Side-chain replacements in a minibinder for a Nitrospira protein

The target was a chemoreceptor zinc-binding domain-containing protein from unclassified Nitrospira.

Target sequence: MARSAAVPAMSLKSSNRSRHGRARLITRIGLNRKEQNVVHKEEIMKAIGAHGMWKTRLTHAIETGKIDAAVDTVRMDNQCAFGKWLYGTSLDANDKKSPHYEECKTLHAKFHQAAAQVVELAVVGKKREAQQLMSLDGEYTKVSSKLTAAMSTWVKGMAA

Starting binder sequence: DDDDDDDEMEDILLNNLGNVEQNFLIADVFYLKYMIEQAGTPAAKAAAKKIAKKIARSVAKSKLSSSYKRRLFRVLRRLLRRLQ

Co-folded model of the target and the binder:
């Protein structure tokens, strides 16, 4: 069978399952699209919860002037589990071309930028300004809400 | 069981109209599920129960439809049962 980069992995028949050294180093789970959607929905739903934690974490940072991460680390969109998943190999090239992926990626990056802004203000004692970002009309609040909506829309777009 | 929770959590997302209040409450409920899955000590379980009560008050006070509030309360009750 030809290399499976352009061909679905499950549709390729190997006459021999032995290791020939032509196989990719990464072991691929042979999931059909329905099974892939279940796994992807689980990751997205997990991410909604993990990013929901940030409201509590940032509120605590404002109250104390401290957080257990560097501002630059908070700003990075590739250090959390969702970021690693977005940029990792669990999603194929077609998944990464979808409008849902692009919107979630963009909003996730903006979420980390907004969270970092709150942390910057909190650690220098500018509590009122940090609280404003987290108010109903604040930038953190708007981006956090849009990210949750985009993740919801992505889940909706996956057939059960 | 986790499968039943995932179905109800997905149902919440399928019925999301996208307004800000709805998205905040969704994030809170999903965060509660995340906490419950990590809760291994009596202290962690007590913290999760406190958060669940806060979320329930926020749902009750919200401007969301009665139908959507019932969906959120159903999930909250199921999650609280897992803390037992």
């Amino acid at each position: 069978m030809a290399r499976s980069a352009a061909v679905p992995a499950m549709s390729l028949k190997s006459s021999n399952r032995s290791r020939h050294g032509r196989a990719r180093l990464i072991t691929r789970i042979g999931l059909n699209r329905k099974e892939q959607n279940v796994v992807h929905k689980e990751e997205i739903m997990k991410a909604i919860g993990a990013h929901g934690m940030w409201k509590t974490r940032l509120t605590h940072a404002i109250e104390t002037g401290k957080i257990d991460a560097a501002v630059d680390t908070v700003r990075m969109d590739n250090q959390c589990a969702f970021g690693k998943w977005l940029y990792g190999t669990s999603l194929d090239a077609n998944d990464k071309k979808s409008p849902h992926y692009e919107e979630c990626k963009t909003l996730h990056a903006k979420f980390h930028q907004a969270a970092a802004q709150v942390v910057e203000l909190a650690v220098v004692g500018k509590k009122r300004e940090a609280q404003q970002l987290m108010s109903l009309d604040g930038e953190y609040t708007k981006v956090s809400s849009k990210l949750t909506a985009a993740m919801s829309t992505w889940v909706k777009g996956m057939a059960a | 069981d986790d499968d039943d929770d995932d179905d109800e959590m997905e149902d919440i997302l399928l019925n999301n109209l996208g307004n800000v209040e709805q998205n905040f409450l969704i994030a809170d409920v999903f965060y509660l599920k995340y906490m419950i899955e990590q809760a291994g000590t009596p202290a962690a379980k007590a913290a999760a129960k406190k958060i669940a009560k806060k979320i329930a008050r926020s749902v009750a006070k919200s401007k969301l439809s009665s139908s959507y509030k019932r969906r959120l309360f159903r999930v909250l009750r199921r999650l609280l049962r897992r803390l037992q």

All structures and effects on binding described here were computed, and none has been tested experimentally.

The first variant combined N16->G and F30->A. The binder's loop residue N16 had hydrogen-bonded to target S152 and K156, while F30, in helix 2, lay against target M45 and I48. Predicted binding fell relative to the starting design, which remained the current lead. G16 held no lasting contact, A30 only grazed target I48 and G49, and the binder shifted. Lost hydrogen bonds or lost hydrophobic burial could each explain the decline.

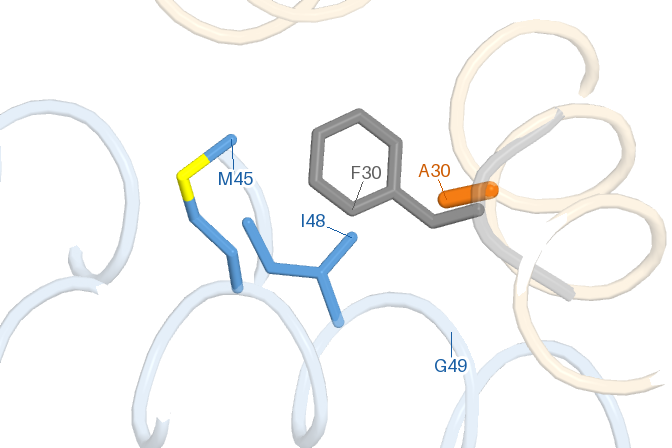
F30->A beside target M45, I48 and G49, with the old side chain gray, the new one orange and target residues blue. In every panel, a dashed line is a polar contact in that particular model; the discussion ignores those that don't recur across predictions.

Next came L14->A, F30->M and Y31->E. L14, in helix 1, had rested on target K156, F30 on M45 and I48, and Y31 on G52 and M53. A large impairment in binding was predicted. M30 kept the ring's partners, but A14 hardly reached K156, and E31 lay against target G49 and M53. A carboxylate probably suits that nonpolar surface poorly, since nothing there repays the cost of shedding its water.

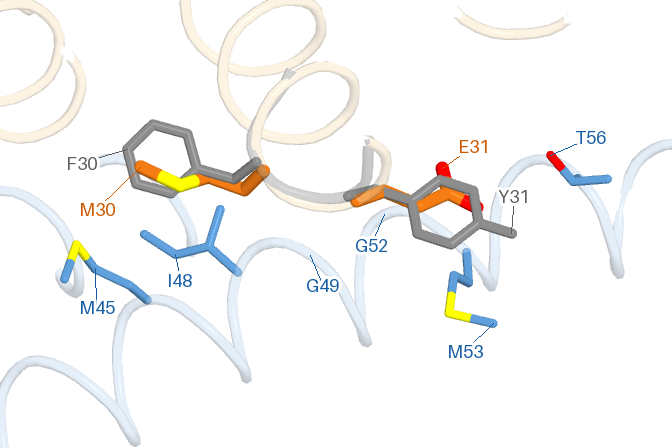
Y31->E and F30->M near target M45, I48, G52 and M53, with the old binder overlaid on the new pose.

Another variant carried M9->F, L14->S and F30->Q. M9 had only brushed target M45, while L14 met K156 and F30 covered M45 and I48. The model showed a steep regression from the current lead. F9 reached M45 and Q30 hydrogen-bonded to its backbone, but S14 scarcely met K156, and the binder moved, costing its N16 both hydrogen bonds. The new contacts apparently could not offset those losses.

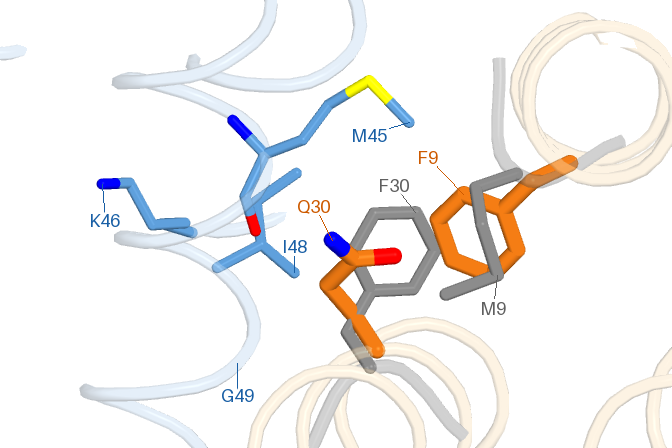
F30->Q and M9->F with target M45, K46, I48 and G49.

L13->F and F24->L were tried together. L13 had nestled among target M45, I48, S152 and V155, and F24 had leaned on T141. Predicted affinity went down. L24 still met T141, while F13 exchanged V155 for target M151. The binder shifted and its N16 lost the hydrogen bond to target S152, perhaps because the larger ring needed more room.

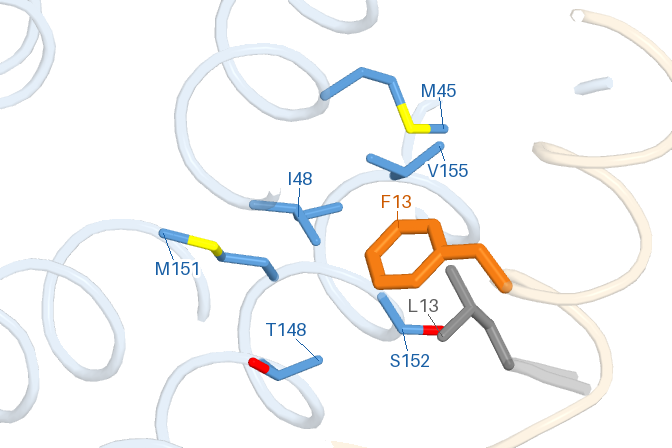
L13->F among target M45, I48, M151, S152 and V155.

The next replacements were D6->I, E10->Q and Y31->N. D6 had touched target M45 near the like-charged E42, E10 had formed a salt bridge with K41 and touched V155, and Y31 had covered G52 and M53. Binding was expected to be much weaker than the current lead's. I6 made no lasting contact, Q10 only skimmed M45, and N31 retained just M53. The binder's L13 also lost most of its partners, suggesting a broadly loosened fit.

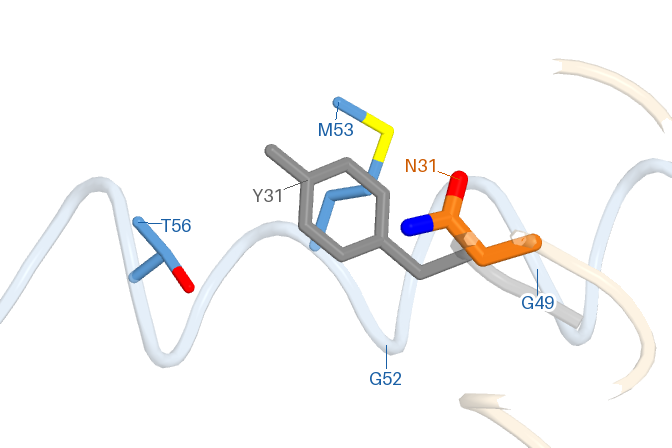
Y31->N beside target G49, G52, M53 and T56.

Y31->N appeared again, with L13->M and V20->A. Y31 had lain over target G52 and M53, L13 amid M45, I48, S152 and V155, and V20 against S145. This binder was severely impaired in predicted binding. It could not be placed reliably on the target, so there were no contacts to explain the result.

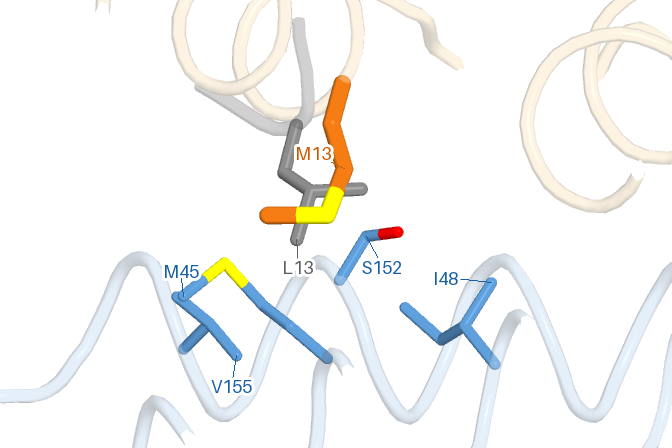
L13->M with target M45, I48, S152 and V155.

E10->Y, N23->Y and Y31->L followed. E10 had paired with target K41, N23 had hydrogen-bonded to S145 beside T148 and A149, and Y31 had contacted G52 and M53. Computed binding dropped sharply. Again the placement was uncertain. A bulky tyrosine might not fit where the asparagine sat, but that remains a guess.

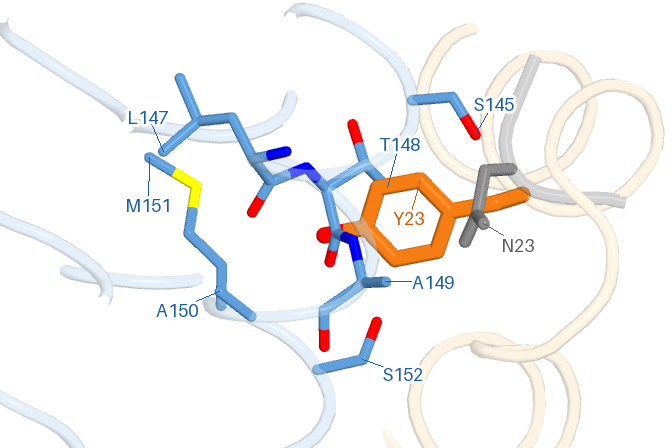
N23->Y near target S145, T148 and A149, with the variant overlaid on the earlier design's pose.

The binder was then changed by N16->Q, V20->E and N23->G. N16 had hydrogen-bonded to target S152 and K156, and N23 to S145, which V20 also touched. The predicted consequence was a major loss of binding. Q16 and G23 made only glancing contact, although E20 gained a backbone hydrogen bond to S145. The asparagines' short amides had probably been well placed for this serine-bearing target helix.

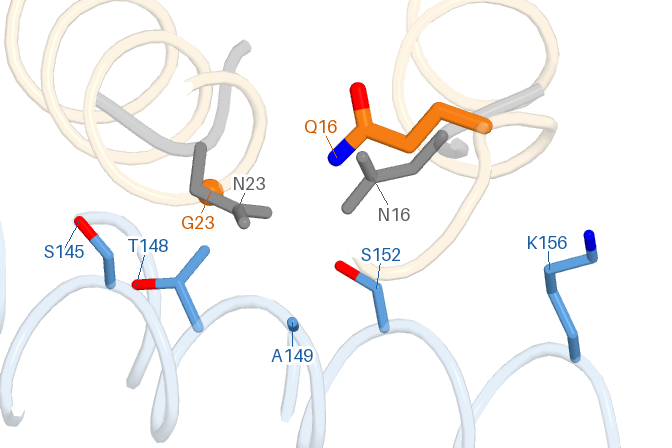
N16->Q and N23->G along target S145, T148, S152 and K156.

The next variant joined D3->E, F24->D and K33->Y. Of the old residues, only F24 had steadily touched the target, at T141. The prediction was an improvement, and this became the current lead. D24 formed a salt bridge with target K55, while E3 and Y33 stayed off the interface. The binder also resettled, bringing its Y34 against target M45. A polar partner for K55 plausibly helped, though its contribution was not isolated.

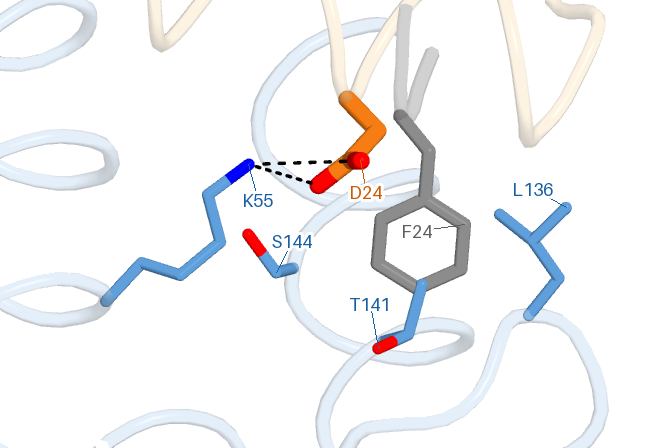
F24->D with target K55, L136, T141 and S144.

A27->E, S58->R and S67->R were added to that design. A27, in helix 2, had touched target H51, and neither serine had a steady partner. Predicted affinity rose, so all three were carried forward. E27 hydrogen-bonded to target H51, S144 and T148, polar groups beyond an alanine's means to engage. R58 sat near the like-charged target K55, and R67 made no lasting contact. E27 was the most visible explanation, but the arginines might have acted indirectly.

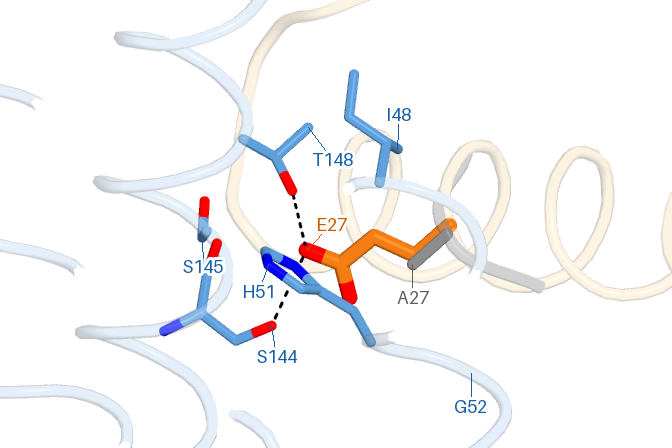
A27->E beside target H51, S144 and T148.

Then came L14->D, D24->F and F30->Q. L14 had rested on target K156, D24 had paired with K55, and F30 had covered M45 and I48. Binding was expected to be far weaker than the current lead's. D14 lost contact rather than pairing with K156, F24 lay against K55 and T141 without a salt bridge, and Q30 kept the ring's neighbors. Placing polar groups at two hydrophobic positions may have compounded the loss of a polar side chain beside K55.

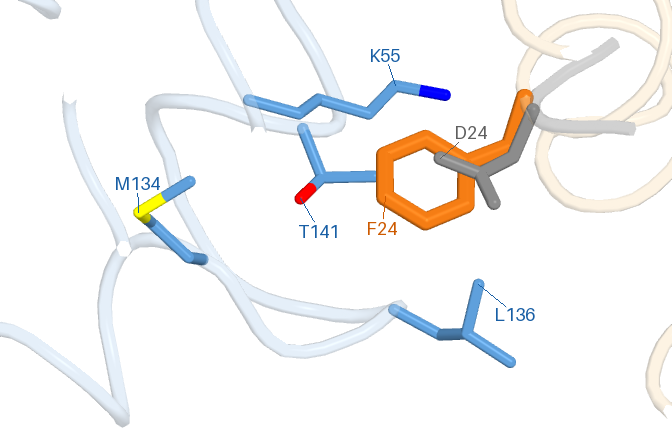
D24->F with target K55, M134, L136 and T141.

L17->N, E27->G and K45->A were tested together. The binder's L17 had touched target T148, E27 had hydrogen-bonded to H51, S144 and T148, and the binder's K45 had no steady partner. Predicted binding was essentially unchanged, and the current lead was kept. N17 and A45 sat off the interface, and G27 only brushed target I48, G49 and G52. The contacts do not explain this tolerance, which cautions against crediting E27 with the earlier gain.

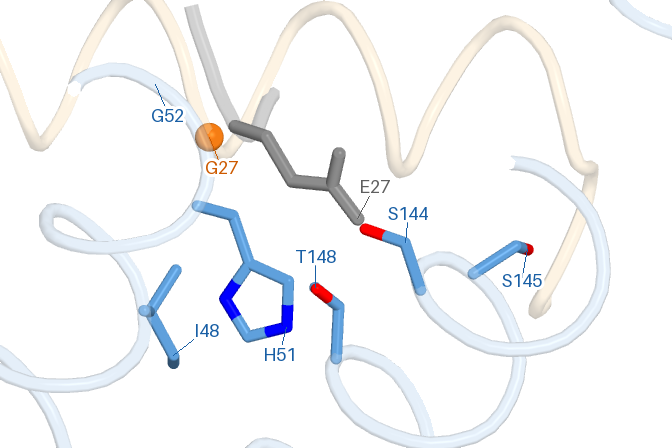
E27->G near target H51, G52, S144 and T148.

Another variant paired E10->F with Y31->F. E10 had formed its salt bridge with target K41 and touched V155, while Y31 now covered G49, G52 and M53. Modeled binding went up, making this the current lead. F31 kept the same partners, and F10 settled against target M45. Helix 1 shifted: its L13 left target I48 and S152, while L14 and N15 gained hydrogen bonds to K156. Ring contact with methionine and the reseated helix may have outweighed the lost salt bridge.

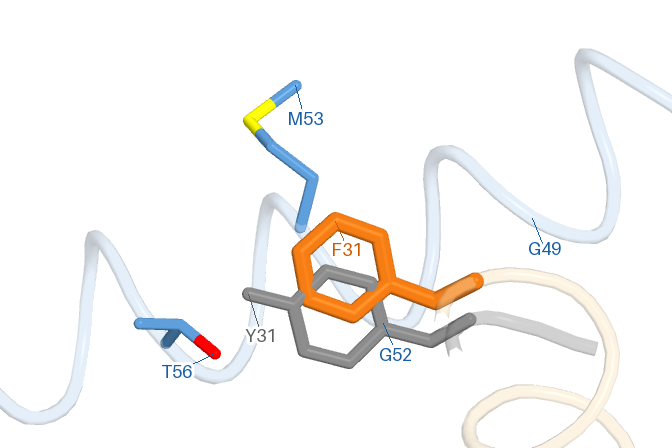
Y31->F over target G49, G52, M53 and T56.

E3->D, F31->Y and F73->Y came next. Only F31 had been at the interface, over target G49, G52 and M53. No net effect on binding was predicted, and the current lead stayed. Y31 covered the same residues, and the other two positions remained out of contact. Either ring seemed to suit this glycine-rich surface, pointing indirectly to F10 as the source of the preceding gain.

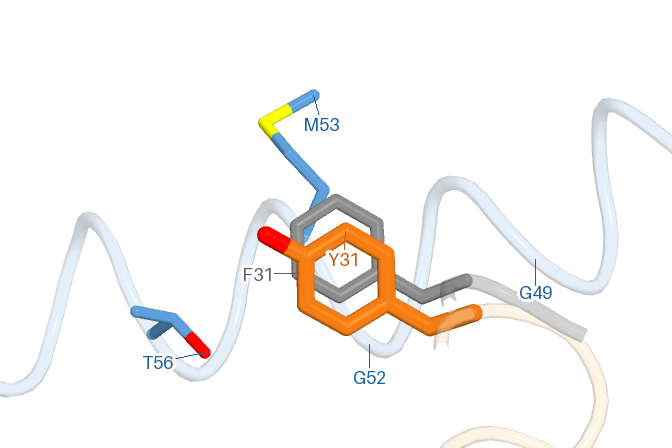
F31->Y over target G49, G52, M53 and T56.

E3->I, D6->N and D24->N were then combined. E3 and D6 had no lasting partners, whereas D24 held target K55 through a salt bridge and a backbone hydrogen bond. The prediction was about level with the current lead, which was retained. I3 and N6 stayed clear, while N24 kept the backbone bond and replaced the salt bridge with another hydrogen bond. A short polar side chain apparently sufficed, even without charge.

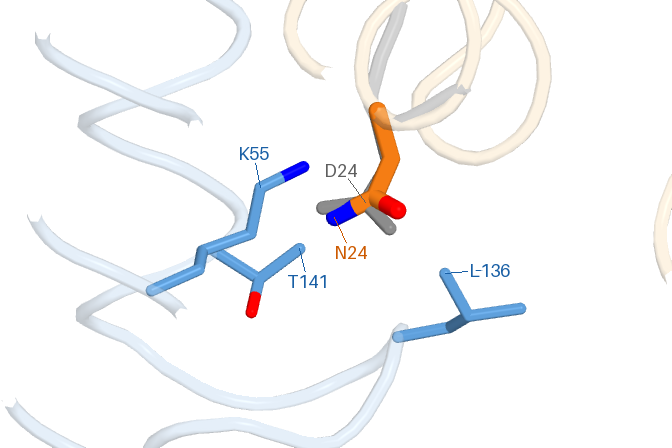
D24->N with target K55, L136 and T141.

The best design overall carried D3->E, E10->F, F24->D, A27->E, Y31->F, K33->Y, S58->R and S67->R. It was predicted to bind far better than the starting design, with a confidently modeled interface.

Final binder sequence: DDEDDDDEMFDILLNNLGNVEQNDLIEDVFFLYYMIEQAGTPAAKAAAKKIAKKIARRVAKSKLSSRYKRRLFRVLRRLLRRLQ

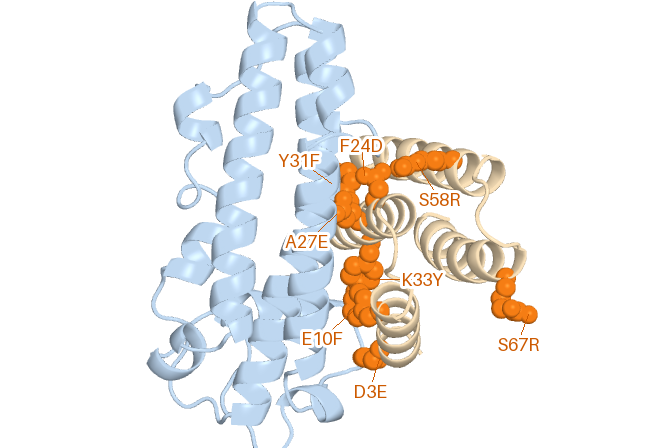
The whole final complex, with the target pale blue, the binder pale orange and side chains that differ from the start as orange spheres.

For this target, the predictions favor aromatic cover over the nonpolar helical face: binder F10 and Y34 against target M45, F30 against M45 and I48, and F or Y at binder position 31 over G49, G52 and M53. Beside target K55, they favor a short polar residue, D or N, at position 24. Along the other target helix, they favor keeping binder V20 and N23 against S145, and L14 near S152 and K156. Binder E27 fits among target H51, S144 and T148 but appears dispensable.

The predictions argue against nonaromatic residues at binder positions 30 and 31, small or polar ones at 14, and F or L at 24. Variants replacing binder L13, N16 or N23 also fared worse. Because every variant combined several replacements, these preferences are inferred from patterns and were never isolated one position at a time.